# Tuning a minibinder against a DUF4377 domain-containing protein

The starting design is a 72-residue, four-helix minibinder that sits across several strands and neighbouring loops of a DUF4377 domain-containing protein. All structures here are predictions, and every change in binding is a model's assessment rather than a measurement.

Target: MKTFKSSNKMKQIFSLKTLLLLLGFALLSTQAKADKIRMTIKEELASCTGVAPQNCYQVKYKKSKDWEFFYDQIEGFEYTPGYRYVIDVKRTKRKNIPADASAYTYKLKKIIKKERITNEAATELAFITKHKWNLIQINGTMPPTSSAYLIFQADGKRMGGSAGCNRISGGFELTKDKISFSKIASTLMACPDENKNKLEGTLLKMLTDTTFRYDIADQTLNLYQGDKLVLMFGMSPLE

Starting binder: MKSIKEILEEEFQKYKKHLDDPKKAEEIVEEIRKEYGKEVHSRYVLMIHFYAQQNGDKESAEVLERLYEKYK

Co-folded model of the target and the binder:
């Protein structure tokens, strides 16, 4: 019965060709694979300039001798100032690279180490997040009564408060000498007090997507643009 | 020789000893203006005006508000 052998040989050849195609497809898939990178991330952010001014992670790879700026986001990684991290990250090359975008995306795979490190940024963050910061000067003008205030969350990322009549919220980032605000949003109540309404508009405009040099002098938080003191806050207890 | 931060911290401790004494508050502010000039004075007056308000020292707060507006 030679027809059975011929049929079986054709099935084997067809199956082998199918297996070779699957192996070829698998090999092409492995060529597109991302790689894994181990990064050490410094306990403080630094001011840097990518497409625009920003705050960067400071990173080392393996036994690099110097810190490097890292301009991208790491999906799934929640950075806390004051901690030094060792992480594993999946780096994937983009298929189509938009203008002014990174060639790669980065996703957190594992936190290997998270170690508390005392530094100036962590000390300043701990102090700032423990107080209510009442606006006492805006562009050289003493604000009207019942003025605005800011509260900074201990996570080192979120801020809130009042702009006058309206509640505000947003993001902040703190380095040893810079504070940056982002994603500022407010409630939309009509403010019958003309002075509070004017203050609210000015403050929101000044904070939105802005980086300030700052210092803390006793009970005041002072924000500068260049050498000009533009915002001054006085501290009071959190309620 | 001293930074603005150091000056403000030291002079603030002097004011804290004289709550409810608007005459003394005015004397301190005038001396700071003479010794350190307008910029240090303006920051100092704003700082202690806020502190006076927080502590219910209304008479000092009124004096300090008037002095800030006079000299700004």
């Amino acid at each position: 019965m030679k027809t059975f052998k011929s049929s079986n040989k054709m099935k084997q050849i067809f199956s082998l060709k199918t297996l070779l195609l699957l192996l070829g497809f698998a090999l092409l898939s492995t060529q597109a694979k991302a790689d894994k990178i181990r990064m050490t991330i410094k306990e403080e952010l630094a001011s840097c300039t990518g497409v625009a001014p920003q705050n960067c992670y400071q990173v080392k790879y393996k036994k690099s001798k110097d810190w490097e700026f890292f301009y991208d986001q790491i999906e799934g990684f929640e950075y806390t100032p004051g901690y030094r991290y060792v992480i594993d990250v999946k780096r994937t090359k983009r298929k189509n690279i938009p203008a002014d975008a990174s060639a790669y995306t980065y996703k957190l795979k594992k936190i290997i180490k998270k170690e508390r490190i005392t530094n100036e940024a962590a000390t300043e963050l701990a102090f700032i997040t423990k107080h209510k910061w009442n606006l006492i000067q805006i562009n050289g003008t003493m604000p009207p009564t019942s003025s605005a205030y800011l509260i900074f969350q201990a996570d080192g990322k979120r801020m809130g408060g009042s702009a006058g009549c309206n509640r505000i919220s947003g993001g902040f980032e703190l380095t040893k000498d810079k504070i940056s605000f982002s994603k500022i949003a407010s409630t939309l109540m009509a403010c019958p007090d003309e002075n509070k309404n004017k203050l609210e508009g000015t403050l929101l405009k000044m904070l939105t997507d802005t980086t300030f040099r700052y210092d803390i002098a006793d009970q005041t938080l002072n924000l500068y643009q260049g050498d000009k003191l533009v915002l001054m806050f006085g501290m009071s207890p959190l309620e | 020789m001293k930074s603005i931060k150091e000056i403000l911290e030291e002079e603030f401790q002097k004011y804290k000893k004289h709550l409810d004494d608007p005459k003394k508050a005015e004397e301190i502010v005038e001396e700071i203006r003479k010794e350190y000039g307008k910029e240090v004075h303006s920051r100092y007056v704003l700082m202690i005006h806020f502190y006076a308000q927080q502590n219910g020292d209304k008479e000092s707060a009124e004096v300090l508000e008037r002095l800030y507006e006079k000299y700004k």

Helix 3 forms the middle of the interface. Its R43 makes a salt bridge with target D215 and a hydrogen bond with target Y224, while its L46, M47 and F50 cover a target surface including I136, T220, M232 and G234. On one side, K5, E9 and F12 of helix 1 meet target residues I216 to Q219. On the other, binder H49, E65 and Y68 gather around target M142.

All mutations are in the binder, and each round is compared with the baseline, the best design so far.

## Round 1: I32V and R43Q

With I32V and R43Q, the design is predicted to bind worse. I32, in helix 2, has no consistent target contact, whereas R43 reaches target D215, Y224 and L229. Neutral glutamine cannot make a salt bridge, but the smaller valine could also loosen the binder's own packing. The variant has no reliable placement to distinguish these explanations.

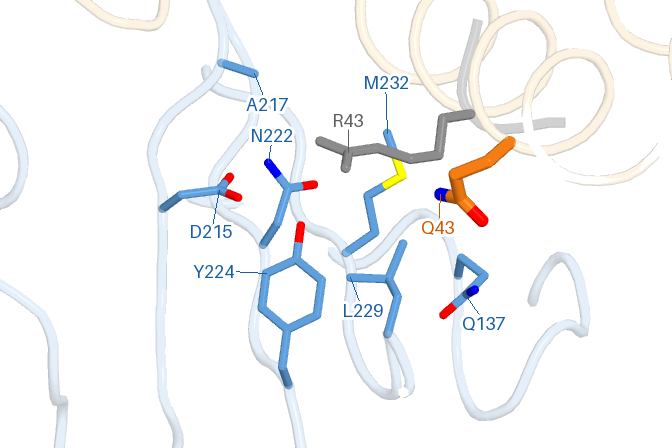
R43Q overlaid on the earlier pose, with the old side chain gray, the new one orange, and target residues including D215, Y224 and L229 blue. The close-ups each come from a single predicted structure, whose polar contacts are dashed; the text counts only contacts that most of the models share.

## Round 2: L46Y and E65W

L46Y and E65W make the modelled interface deteriorate. Binder L46 nestles against target Q137, M142 and M232, and E65 of helix 4 also touches M142. Two large aromatics may crowd that methionine, although the complex is too uncertain to show their contacts.

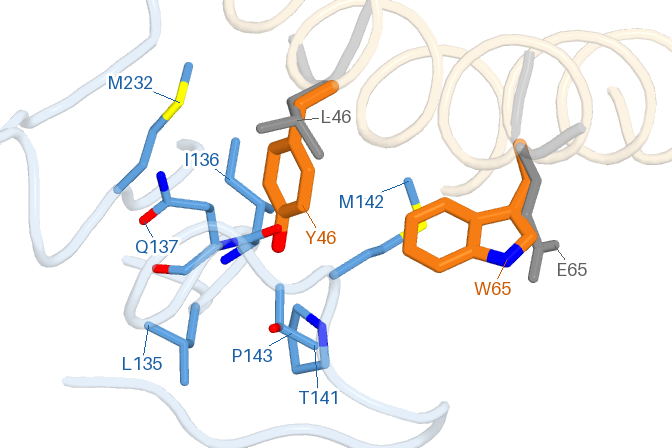
L46Y and E65W overlaid on the earlier pose near target Q137, M142 and M232.

## Round 3: R43Q and F50N

The pair R43Q and F50N is predicted to bind worse. Helix 3 gives up both the charge facing target D215 and the ring covering target N134, I136, G234 and M235. No dependable pose emerges, and neither mutation can be blamed alone.

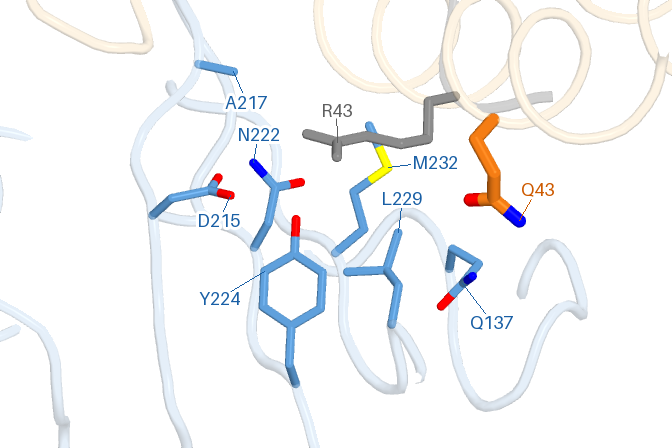
R43Q overlaid on the earlier pose beside target D215, Y224 and L229.

## Round 4: R43P

With R43P alone, the modelled interface deteriorates and the binder's position becomes uncertain. Proline cannot reproduce arginine's polar contacts with target D215 and Y224. It also lacks the backbone NH used in helical hydrogen bonding, so the cost could come from lost contacts, a disturbed helix 3, or both.

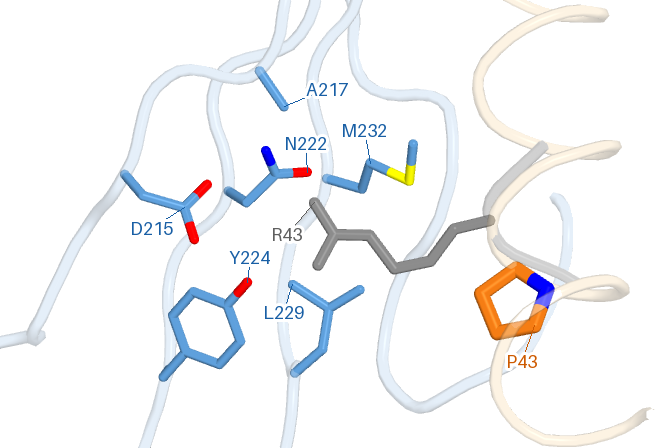
R43P overlaid on the earlier pose near target D215, N222 and Y224.

## Round 5: E9R, F12W and E65P

E9R, F12W and E65P leave predicted binding about the same, so the starting design remains the baseline. The binder shifts: R9 only grazes target D218, W12 loses the old ring's contacts with target D218 and Q219, and P65 still meets target M142. Binder Y51 gains hydrogen bonds to target Q219, and R43 reaches target M232, which may offset the losses.

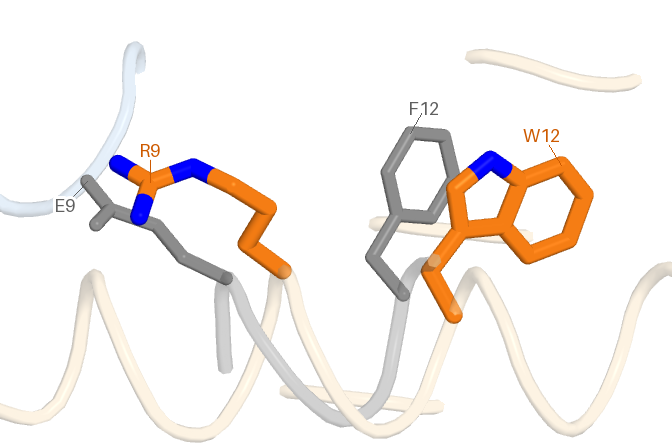
E9R and F12W with the old binder laid onto the new pose, and no target residue near enough to draw.

## Round 6: L8V and H49F

The modelled interface deteriorates with L8V and H49F. In the baseline, binder L8 brushes target A217 and binder H49 rests on target M142. Valine is less comfortable in helices than leucine, and phenylalanine removes histidine's polarity, but without a trustworthy pose the cause stays open.

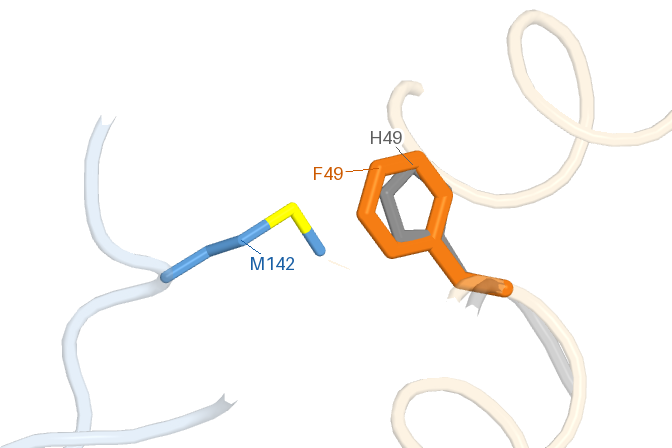
H49F overlaid on the earlier pose next to target M142.

## Round 7: F12H, F50N and Y68F

Together, F12H, F50N and Y68F improve the modelled interface, and all three enter the baseline. N50 stays against target I136 and G234 while adding hydrogen bonds to target N134 and the M235 backbone, which phenylalanine's ring cannot make. H12 keeps its packing and adds a hydrogen bond to target D218. F68 loses the bond to the backbone of target G140 but stays on M142, and binder Q54 now touches target S236.

The new polar contacts plausibly explain the gain, though no mutation is isolated. F50N also appeared in round 3, so a losing combination need not rule out each of its members.

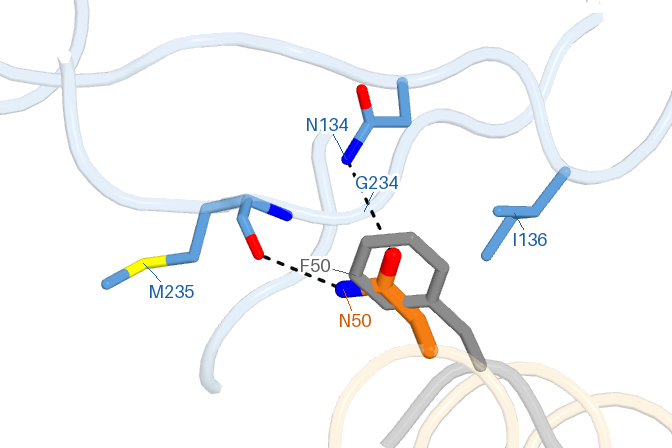
F50N among target N134, I136, G234 and M235.

## Round 8: L46G and M47F

Combining L46G with M47F gives a design predicted to bind far worse, with no reliable placement. Glycine removes the side chain lying against target M142 and M232 and tends to destabilize helices. Phenylalanine puts a rigid ring where flexible M47 meets target D218 and T220. Either could disrupt the centre of the interface.

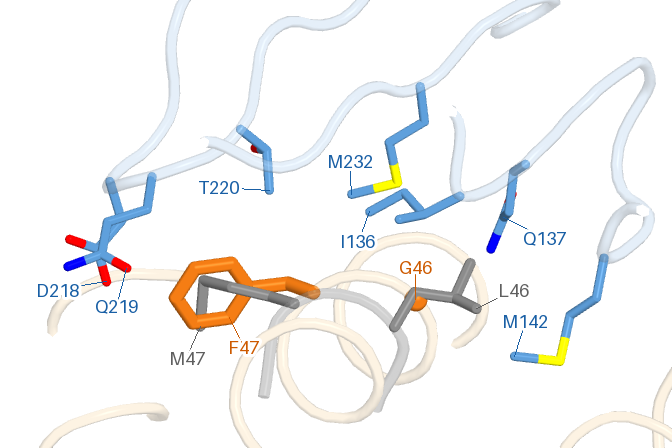
L46G and M47F with target M142, D218, T220 and M232.

## Round 9: E9K

E9K alone is predicted to bind better and is carried forward. Both side chains lie against target D218, so the likely benefit is electrostatic: a positive charge replaces a negative one beside an aspartate, although no salt bridge appears. Binder K5 also regains its hydrogen bond to the backbone of target I216, while H12 loses its packing against target D218.

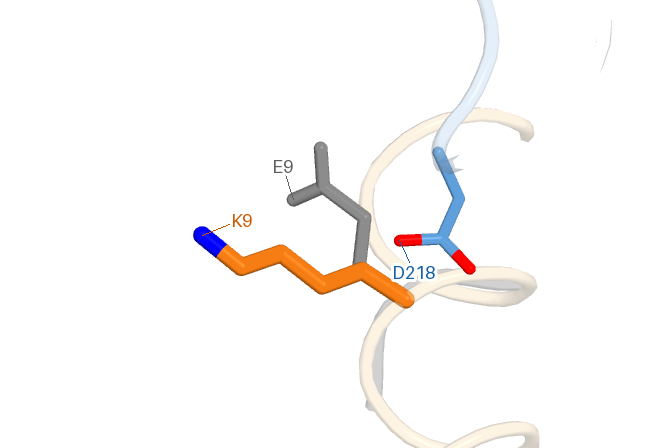
E9K beside target D218.

## Round 10: K9E, R43Q and L46F

The modelled interface deteriorates sharply under K9E, R43Q and L46F. E9 restores the negative charge and touches target A217 instead of D218. Q43 keeps the contacts with target Y224, L229 and M232 made by the baseline's arginine, which by now lacks its salt bridge. F46 trades target I136 for T141, and binder N50 loses its bond to target N134.

Undoing round 9 probably contributes, and the larger ring may disturb helix 3's seating. A new salt bridge from binder K16 to target D218 is not enough to compensate.

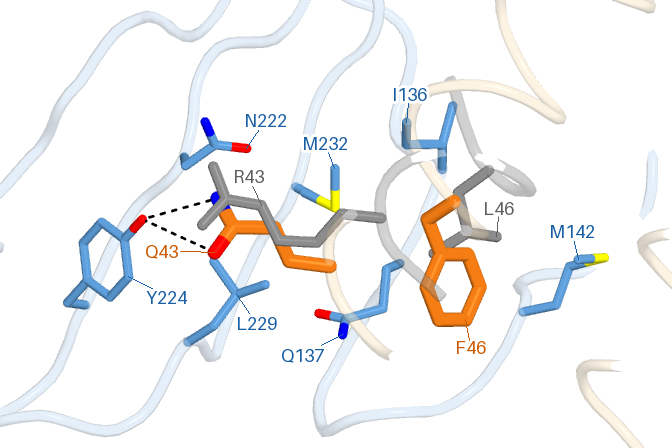
L46F and R43Q near target I136, M142, Y224 and M232.

## Round 11: R43V, M47K and K72Q

With R43V, M47K and K72Q, the binder is predicted to bind far worse, and its pose is unresolved. Valine cannot hydrogen-bond to target Y224, and lysine brings a charge to methionine's packing site on target D218 and T220. Binder K72, in a loop, only skims target T141, making the helix 3 mutations the likelier causes.

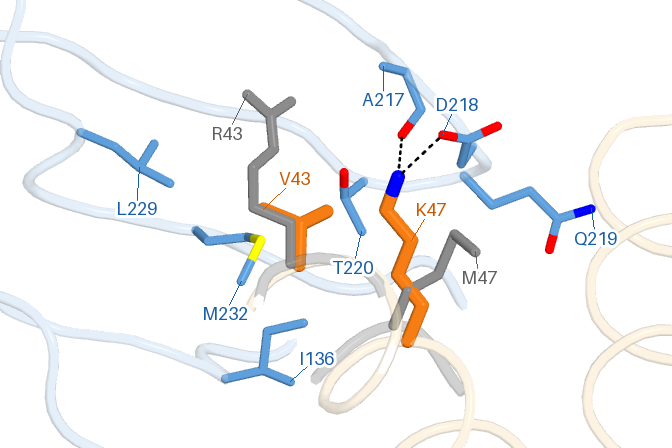
M47K and R43V with target D218, T220, L229 and M232.

## Round 12: H12F and Q54V

H12F and Q54V improve the modelled interface, and both join the baseline. F12 gives up the hydrogen bond to target D218 but stays on Q219, while V54 touches target S236 as glutamine did. Binder R43 gains packing against target Y224, and M47 against target Q219. A snugger fit may explain the gain, though the two mutations cannot be separated. Histidine's hydrogen bond is evidently dispensable here.

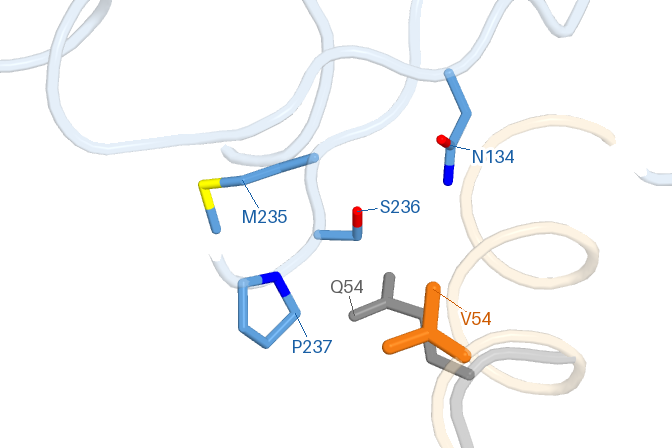
Q54V near target N134, M235, S236 and P237.

## Round 13: F12Y, L46F and N50S

The variant carrying F12Y, L46F and N50S is predicted to bind far worse and cannot be placed with confidence. Tyrosine adds a hydroxyl near target Q219, and serine may be too short to bridge target N134 and M235. L46F has now appeared in two large losses, which is suggestive, but both involve other mutations.

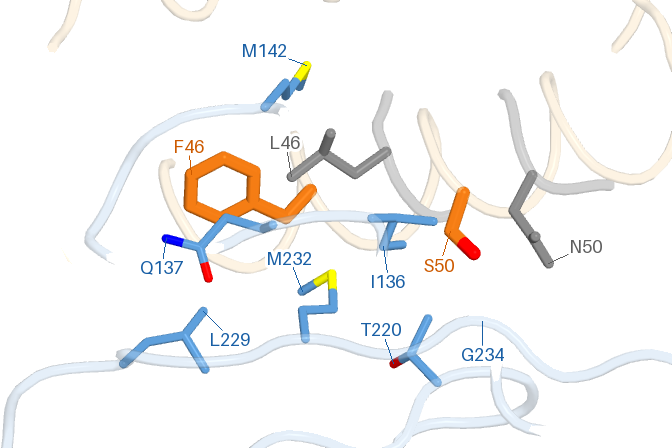
L46F and N50S with target I136, M142, M232 and G234.

## Round 14: E65A

After E65A, the modelled interface holds about level, and the mutation is not kept. Alanine still touches target M142, suggesting that glutamate's charge matters little here. Binder F68 picks up target T141, while R43 loses its packing against target Y224.

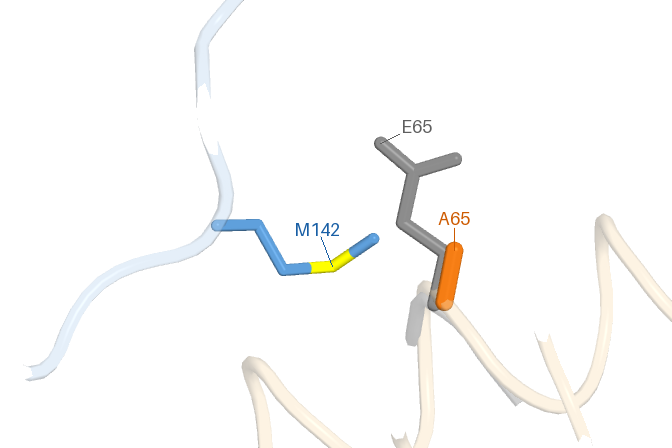
E65A beside target M142.

## Round 15: N50Y

N50Y makes the modelled interface deteriorate sharply. Tyrosine keeps hydrogen bonds to target N134 and the M235 backbone and adds one to the G234 backbone, so the local contacts do not explain the loss.

Farther along the helix, binder R43 recovers its salt bridge with target D215 but loses packing against Y224 and M232, and binder M47 leaves target Q219. One inference is that a bulky ring at position 50 changes how the whole helix sits.

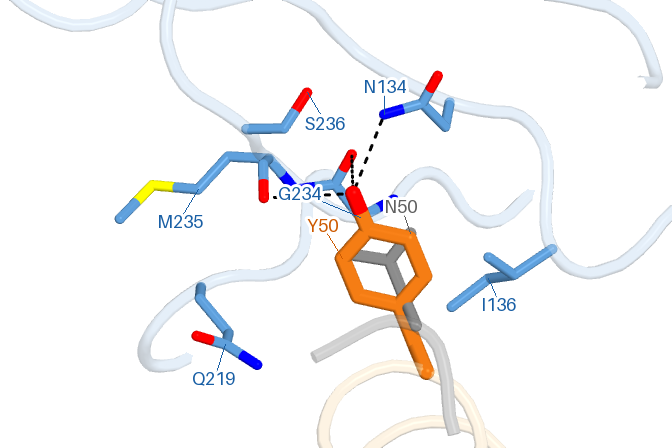
N50Y among target N134, I136, Q219, G234 and M235.

## Round 16: K9E and N50Y

K9E together with N50Y is predicted to bind far worse. E9 hydrogen-bonds to the backbone of target D218 but brings like charges together again. Y50 keeps the backbone bond to target M235 and loses the bond to N134, while binder F12 and M47 both leave target Q219. N50Y is already very costly alone, so the share due to K9E is unclear.

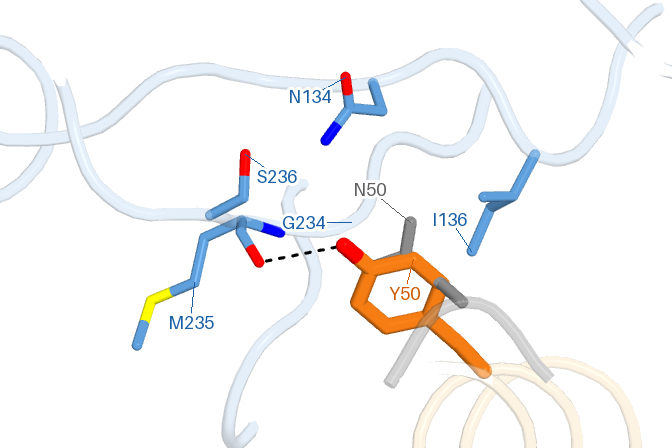
N50Y with target N134, I136, G234, M235 and S236.

## Round 17: V54T

V54T is predicted to bind about as well as the baseline, which keeps its valine. Threonine has a similar branched shape and also rests on target S236, with no new hydrogen bond from its hydroxyl. Binder R43 loses contact with target L229 at no evident overall cost.

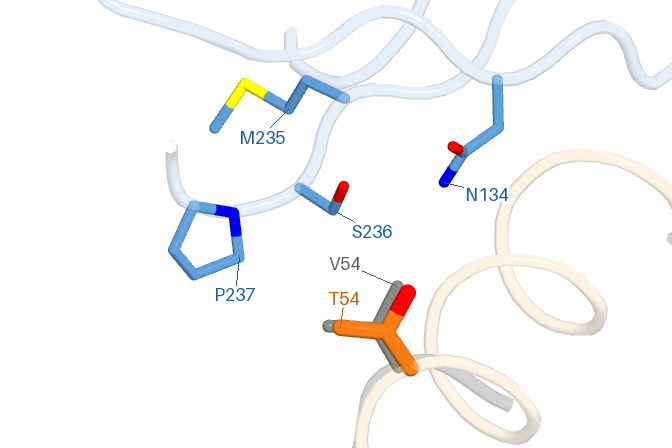
V54T near target M235, S236 and P237.

## The final design

The best design is the one from round 12, which has a confidently modelled interface and is predicted to bind far better than the start. It carries E9K, F50N, Q54V and Y68F, with position 12 back at phenylalanine.

Final binder: MKSIKEILKEEFQKYKKHLDDPKKAEEIVEEIRKEYGKEVHSRYVLMIHNYAQVNGDKESAEVLERLFEKYK

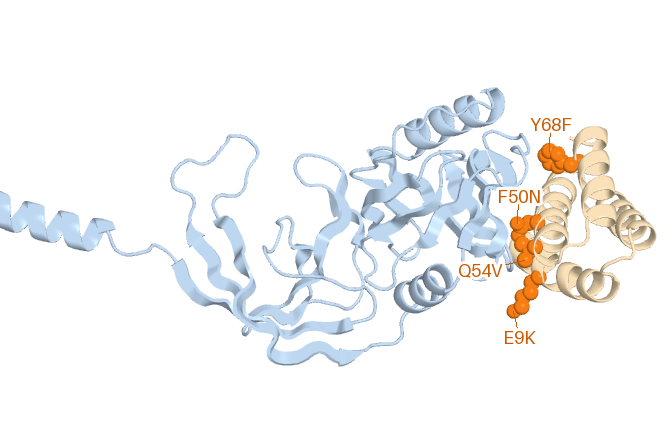
The final complex, with the target pale blue, the binder pale orange, and side chains that differ from the start as orange spheres.

## What this target wants from a binder

The predictions favor a helix seated closely on the target's strands, carried by binder positions 43, 46, 47 and 50. Arginine at 43 hydrogen-bonds to target Y224 and lies along L229 and M232, without needing the D215 salt bridge. Leucine at 46 covers target I136, Q137, M142 and M232, and flexible methionine at 47 fits target Q219 and T220. Every variant altering these three fares worse, though only R43P is tested alone. At 50, the models prefer compact, polar asparagine, bonded to target N134 and the M235 backbone.

At the edges, the clearest preference is lysine over glutamate at binder position 9, facing target D218. Binder K5 and F12 complete that flank, Q53 hydrogen-bonds to target T145, and H49, E65 and F68 surround target M142. There is some freedom here, since position 65 accepts alanine and position 54 takes valine or threonine.

The predictions argue against an acid at binder position 9, proline at 43 and tyrosine at 50, and more tentatively against glycine or aromatics at 46. They favor preserving the fit of the whole helix over adding contacts at a single residue.